# Side-chain mutations in a minibinder against bacterial XisI

Target, the bacterial XisI protein: MDKRTKYRTLIKRILSDYAKLLSQAPYSKLDTEVISDEQSDNYMLIRVGWTEQGHARKPTLYVRIRNDKFWIEEDWTEDGIATDLLEAGVPNEDIVLAFHPPEMRQYTEFAVA

Starting minibinder, 89 residues: MLSKEEVLRRLEEAAREVAKDDPVLARRFVEFARRRLRDIPEGDFRRFSEILEALGPGVNPHHLFHLARDHFRFVERRMRKAREAAGRR

Predicted structure:
Amino acid sequence: MDKRTKYRTLIKRILSDYAKLLSQAPYSKLDTEVISDEQSDNYMLIRVGWTEQGHARKPTLYVRIRNDKFWIEEDWTEDGIATDLLEAGVPNEDIVLAFHPPEMRQYTEFAVA
Amino acid sequence: MLSKEEVLRRLEEAAREVAKDDPVLARRFVEFARRRLRDIPEGDFRRFSEILEALGPGVNPHHLFHLARDHFRFVERRMRKAREAAGRR
């Protein structure tokens, strides 16, 4: 299995696992949705619905695959999805914390781009 | 170098901004940060303190949350792996 296919399979599995976990929470008013598009390599987990705080429609996780790297655009998980990627054997140089401005990425243990 | 108390105060301020969208996440983050600051190796704390000083007091709270979460999880992961390697010997 080539690297790109492996990374696509991995991110879809991780998002599915998070969706199951979030669906077990007492947020009965929210739908948890996974959107995966391998043609554009865009992968998203979003919680949708109305709560006392308003209309929830923000991505909890948003990851792109570009140049055989994970670009993490949104990550509102407790542990950080990069942890899951590292545990699965993804090297640090294949992970970009894109939610940081480029100048802040040098302070991480991941790729700048 | 910032003190652990000063670092925690800044993280609690960042957590208040996170709590606007996810109060459970914000509370768990603060609890996690308190525990890690108690047992963080001195070198790892110094590195984080230096990063915060380089970024200055005006860093966006959401970026501070992400930076701290990932730094402390990375330290925790390294400590766990070191314990596992020592246990194999």

The site on XisI consisted mostly of loops. It offered the large ring of Trp76, an acidic stretch around Asp75, Glu78 and Asp79, and a mainly nonpolar patch formed by Phe99, Pro101, Met104 and Tyr107. A target helix added Leu86 and Glu87. The binder laid its fourth helix across this surface, while its first two helices reached Trp76 and its third met Met104 and Tyr107.

All structures were computed, and every verdict on binding came from prediction, not measurement. Each candidate was made from the incumbent, the best design up to that point, and compared with it. Mutations always refer to the binder.

## p.Phe65Ile

The predicted effect of p.Phe65Ile was negative. In the starting design, Phe65 on the binder's fourth helix rested against target Trp76. Isoleucine is also hydrophobic, but its branched shape may be a poor substitute for a flat ring. The candidate had no reliable modelled placement to confirm this, and it was dropped.

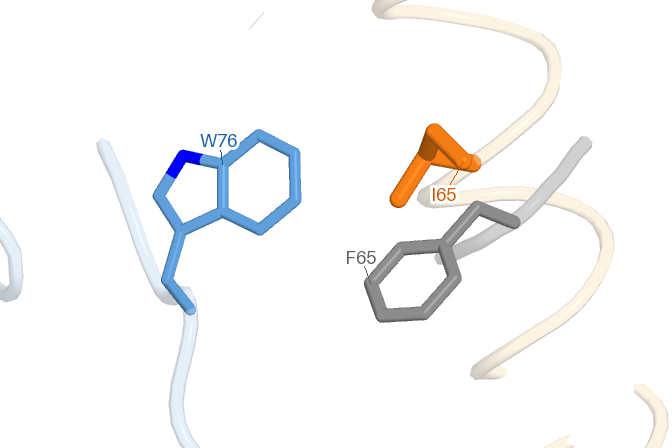
The p.Phe65Ile mutation beside target Trp76, with the old side chain in gray, the new one in orange and the target in blue. Here and below, any dashes link polar atoms that lie close in one sampled model; a bond that most other predictions lack is treated as absent in the text.

## p.Ile51Leu and p.Phe65Tyr

Together, p.Ile51Leu and p.Phe65Tyr were computed to be unfavorable. Binder Ile51, on the third helix, had lain against target Tyr107, and binder Phe65 against target Trp76. One mutation moved a branch point and the other added a hydroxyl. The resulting complex was too uncertain to interpret, and neither mutation could be blamed alone.

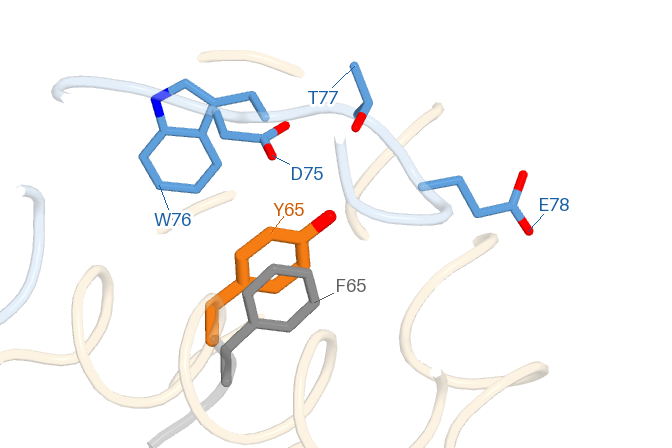
The p.Phe65Tyr mutation with target Asp75, Trp76, Thr77 and Glu78.

## p.Arg78Lys

The mutation p.Arg78Lys was expected to reduce affinity. Binder Arg78, on the fourth helix, had no consistent partner on the target, and lysine preserved its charge. The candidate could not be positioned with confidence, so the contacts left this result unexplained.

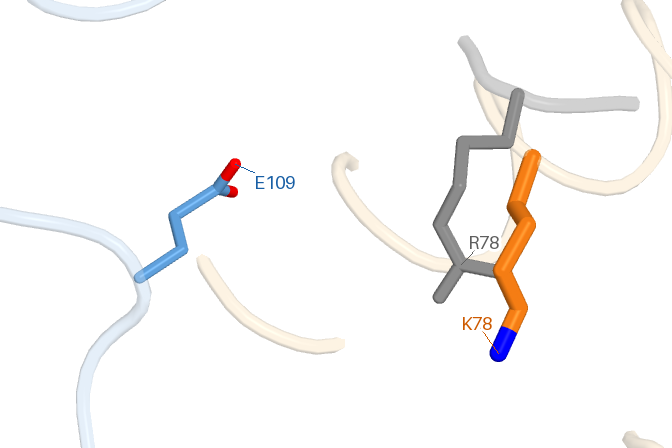
The p.Arg78Lys mutation with target Glu109.

## p.His63Phe

For p.His63Phe, the predicted effect was negative. His63, on the binder's fourth helix, had hydrogen-bonded to the backbone of target Phe99 and nestled against His100, Pro101 and Met104. Phenylalanine is larger and lacks the ring nitrogens, so either size or polarity may have mattered, although the new geometry was uncertain. The starting design remained the incumbent.

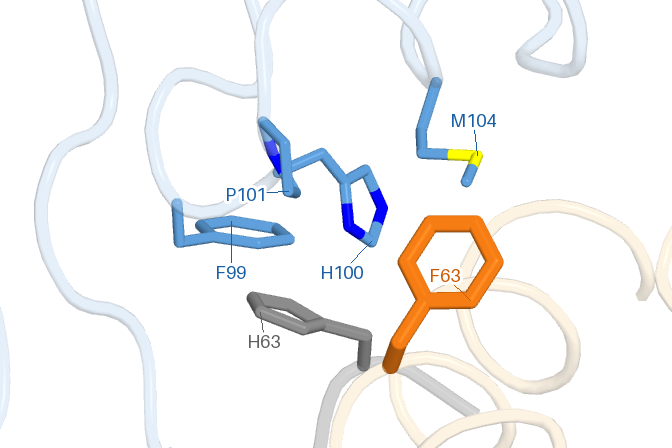
The p.His63Phe mutation among target Phe99, His100, Pro101 and Met104.

## p.Asp21Glu

The mutation p.Asp21Glu was expected to enhance affinity greatly. Asp21, on the binder's first helix, had formed a salt bridge with target Lys58, whereas the longer glutamate only grazed that lysine. Elsewhere, binder Asp70 gained contact with target Leu97, binder Arg77 hydrogen-bonded to the backbone of target Leu86, and binder His63 lost its contact with target His100.

The local contact did not explain the gain, though the distant changes suggested that the binder had settled differently. This candidate became the incumbent.

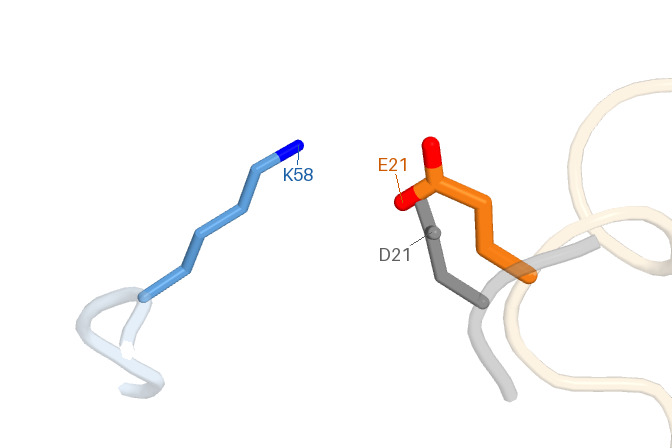
The p.Asp21Glu mutation with target Lys58.

## p.Arg77Asp

A strongly negative effect was predicted for p.Arg77Asp. Arg77, on the binder's fourth helix, had leaned on target Leu86, bonded to its backbone and paired with Glu87. The candidate had no dependable placement, but a short, acidic side chain would plausibly lose that packing and repel the target's glutamate.

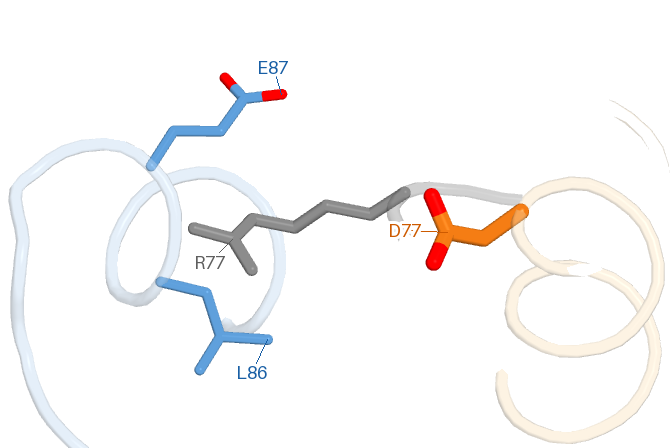
The p.Arg77Asp mutation with target Leu86 and Glu87.

## p.Phe65Leu

The mutation p.Phe65Leu was computed to be highly unfavorable. It removed the binder ring that lay against target Trp76, and no trustworthy arrangement of the complex emerged. Taken with the isoleucine result, this suggested that hydrophobicity alone was insufficient here.

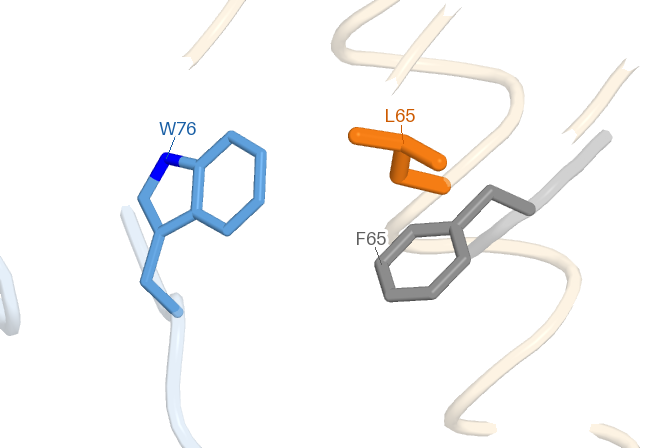
The p.Phe65Leu mutation beside target Trp76.

## p.His66Ser

With p.His66Ser, affinity was expected to fall sharply. His66, on the binder's fourth helix, had touched target Trp76 and Phe99 and hydrogen-bonded to the backbone of Asp75. Serine retained only the Phe99 contact, probably because it was too small to span the same space. A new salt bridge from binder Arg78 to target Glu109 did not compensate.

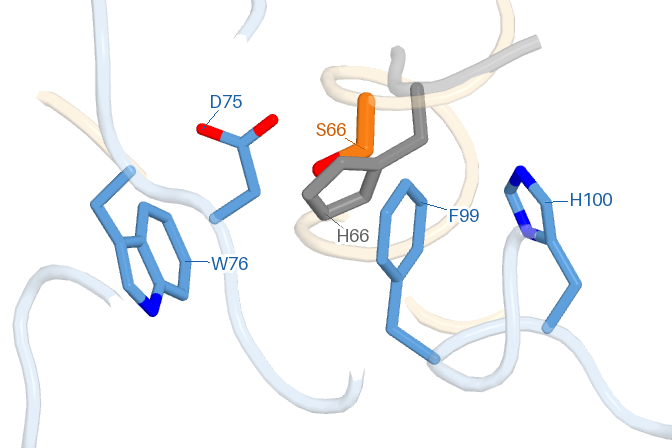
The p.His66Ser mutation among target Asp75, Trp76, Phe99 and His100.

## p.Arg28Glu and p.Phe74Ile

The predicted effect of combining p.Arg28Glu and p.Phe74Ile was strongly negative. Arg28, on the binder's second helix, had packed against target Glu78 and formed a salt bridge with it; glutamate instead brought like charges together. On the fourth helix, Ile74 kept the phenylalanine's contacts with target Glu109 and Phe110 but lost Leu86. Binder Arg78 gained a salt bridge to target Glu109. Repulsion was a plausible cause of the decline, but the mutations were not tested separately.

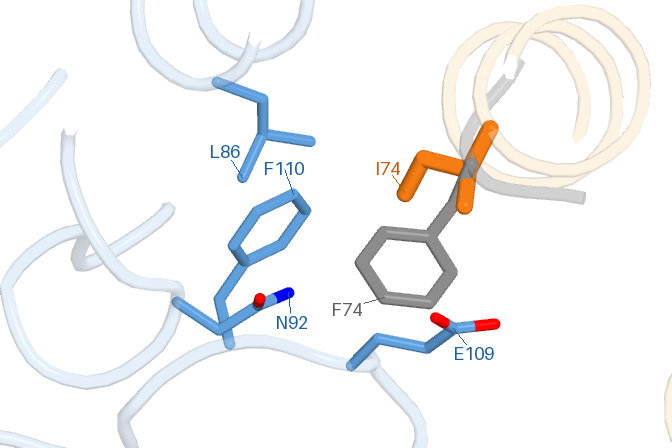
The p.Phe74Ile mutation with target Leu86, Asn92, Glu109 and Phe110.

## p.Leu55Tyr and p.His63Trp

The pair p.Leu55Tyr and p.His63Trp was computed to be unfavorable. On the binder's third helix, Leu55 had touched target Met104 and Tyr107, while tyrosine touched Pro101 and Met104. Binder Trp63 kept the histidine's contact with target Pro101 but lost Met104. Binder Leu67 and Arg69 also picked up target His100 and Glu78, respectively. The added bulk may have fitted this patch poorly, though each mutation's share was unknown.

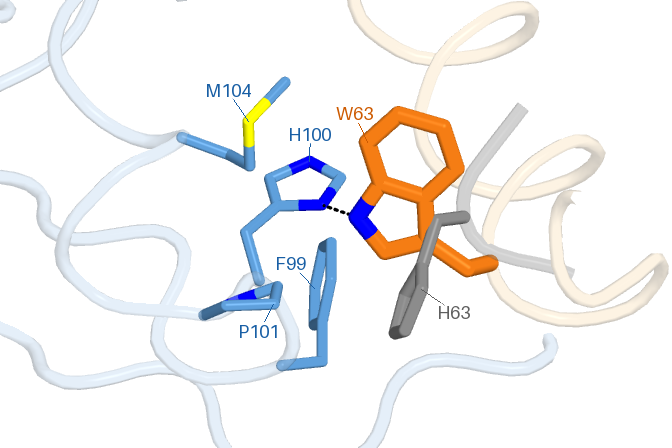
The p.His63Trp mutation among target Phe99, His100, Pro101 and Met104.

## p.Arg73Tyr and p.Arg80Ala

Introducing p.Arg73Tyr with p.Arg80Ala was expected to reduce affinity substantially. Both arginines sat on the binder's fourth helix, where Arg73 had formed a salt bridge with target Asp79, and Arg80 with target Glu87. Neutral replacements presumably weakened the charge match with this acidic surface. The modelled complex was unreliable, and the loss could not be assigned to either position.

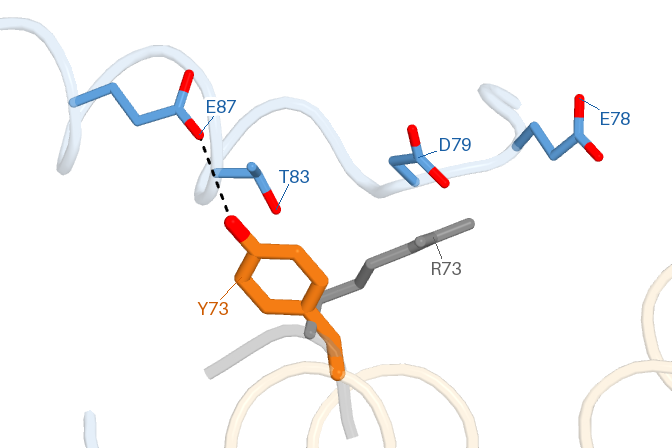
The p.Arg73Tyr mutation with target Glu78, Asp79, Thr83 and Glu87.

## p.His63Val

The mutation p.His63Val had a negative predicted effect. Valine kept the contact with target Met104 but no longer reached Pro101. Binder Arg69 gained contact with target Glu78, while the links from binder Arg47 to target Glu109, binder Asp70 to target Leu97, and binder Arg77 to the backbone of target Leu86 disappeared. Histidine's compact, polar ring seemed to suit this spot better than smaller or larger hydrophobic groups. The incumbent still carried only p.Asp21Glu.

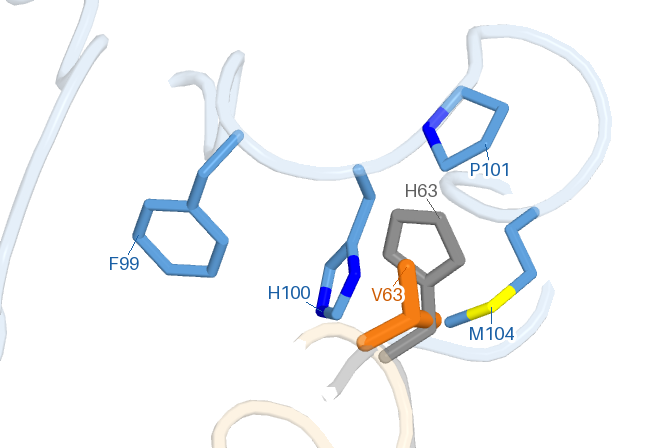
The p.His63Val mutation among target Phe99, His100, Pro101 and Met104.

## p.Arg77Tyr

For p.Arg77Tyr, the predicted effect was strongly positive. Tyrosine gave up the arginine's salt bridge to target Glu87 and its hydrogen bond to the Leu86 backbone, and lay against both residues. Considered alongside aspartate, this implied that covering the target helix with a large side chain mattered more here than positive charge. The mutation joined p.Asp21Glu in the incumbent.

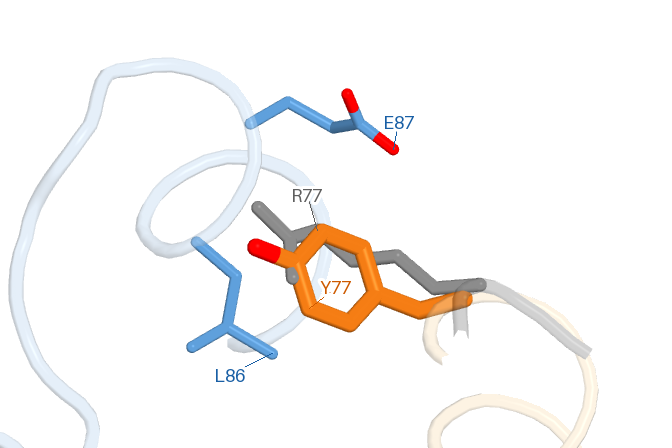
The p.Arg77Tyr mutation with target Leu86 and Glu87.

## p.His66Phe and p.Phe74Leu

Together, p.His66Phe and p.Phe74Leu were computed to be favorable. Binder Phe66 stayed against target Trp76 and Phe99 without the histidine's bond to the Asp75 backbone. Binder Leu74 kept contact with target Glu109 but lost Leu86 and Phe110. Around target Trp76, binder Val18 and Glu21 made contact as Phe65 lost it, and Glu21 also formed a salt bridge with target Lys58.

Repacking around the tryptophan may have helped, but neither mutation could take sole credit. Both were carried forward.

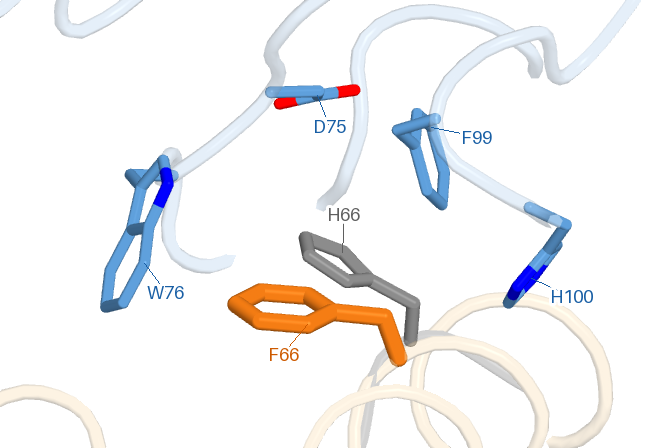
The p.His66Phe mutation among target Asp75, Trp76, Phe99 and His100.

## p.Leu67Ser

A large reduction in affinity was expected from p.Leu67Ser. In the incumbent, Leu67 on the fourth helix rested against target Tyr107. Serine merely brushed target Phe99 and His100. Binder His63 also lost a hydrogen bond to target His100, while binder Arg47 gained contact with target Glu109. The small, polar side chain probably left the nonpolar patch poorly covered, and leucine was retained.

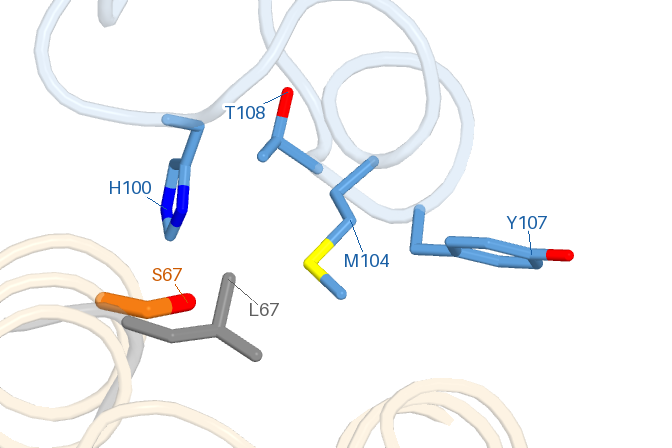
The p.Leu67Ser mutation with target His100, Met104, Tyr107 and Thr108.

## p.Phe66Leu

The mutation p.Phe66Leu was computed to be strongly unfavorable. Where phenylalanine had packed against target Trp76 and Phe99, leucine made only glancing contact with them and with His100. Binder Val18 and Glu21 came away from target Trp76, and the salt bridge to target Lys58 broke. New contacts from binder Leu67 and Asp70 around target Phe99 and His100 did not offset this. As both serine and leucine had fared badly, position 66 appeared to need a flat ring.

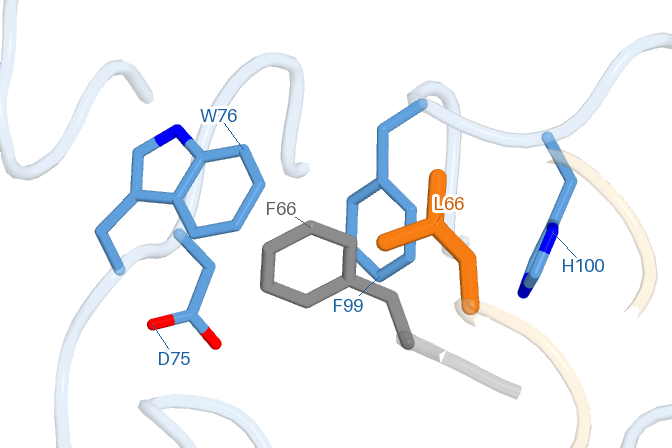
The p.Phe66Leu mutation among target Asp75, Trp76, Phe99 and His100.

## The design with p.Asp21Glu, p.His66Phe, p.Phe74Leu and p.Arg77Tyr

The best design carried these four mutations. It was computed to be far more favorable than the start, and its interface was predicted with confidence.

Final sequence: MLSKEEVLRRLEEAAREVAKEDPVLARRFVEFARRRLRDIPEGDFRRFSEILEALGPGVNPHHLFFLARDHFRLVEYRMRKAREAAGRR

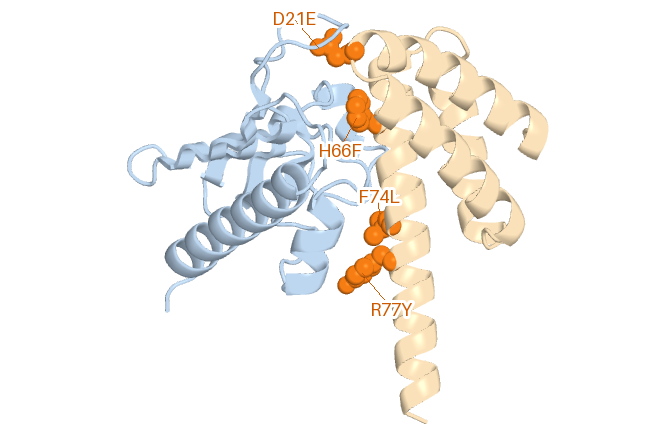
The whole final complex, with the target in pale blue, the binder in pale orange and the side chains that differ from the start as orange spheres.

The predictions favored a binder whose fourth helix carried most of the interface: an aromatic ring at 66 against target Trp76 and Phe99, histidine at 63 against the target loop around His100, and leucine at 67 against target Tyr107. Binder Ile51, Ala54 and Leu55 supplied further nonpolar cover. Tyrosine was preferred at binder position 77, over target Leu86 and Glu87, and glutamate at 21, near target Lys58 and Trp76. Leucine at binder position 74 was supported only in combination with Phe66.

Around the acidic parts of the site, the best model kept binder arginines at 28, 69, 73, 78 and 80, though their individual contributions were mostly untested. The predictions argued against aspartate at 77, serine at 66 or 67, leucine at 66, and every replacement tried at 63. Paired mutations also cautioned against an acid at 28 and against neutralizing 73 and 80 together. Phenylalanine remained the safest predicted choice at 65, although its alternatives were all assessed before it lost contact with target Trp76.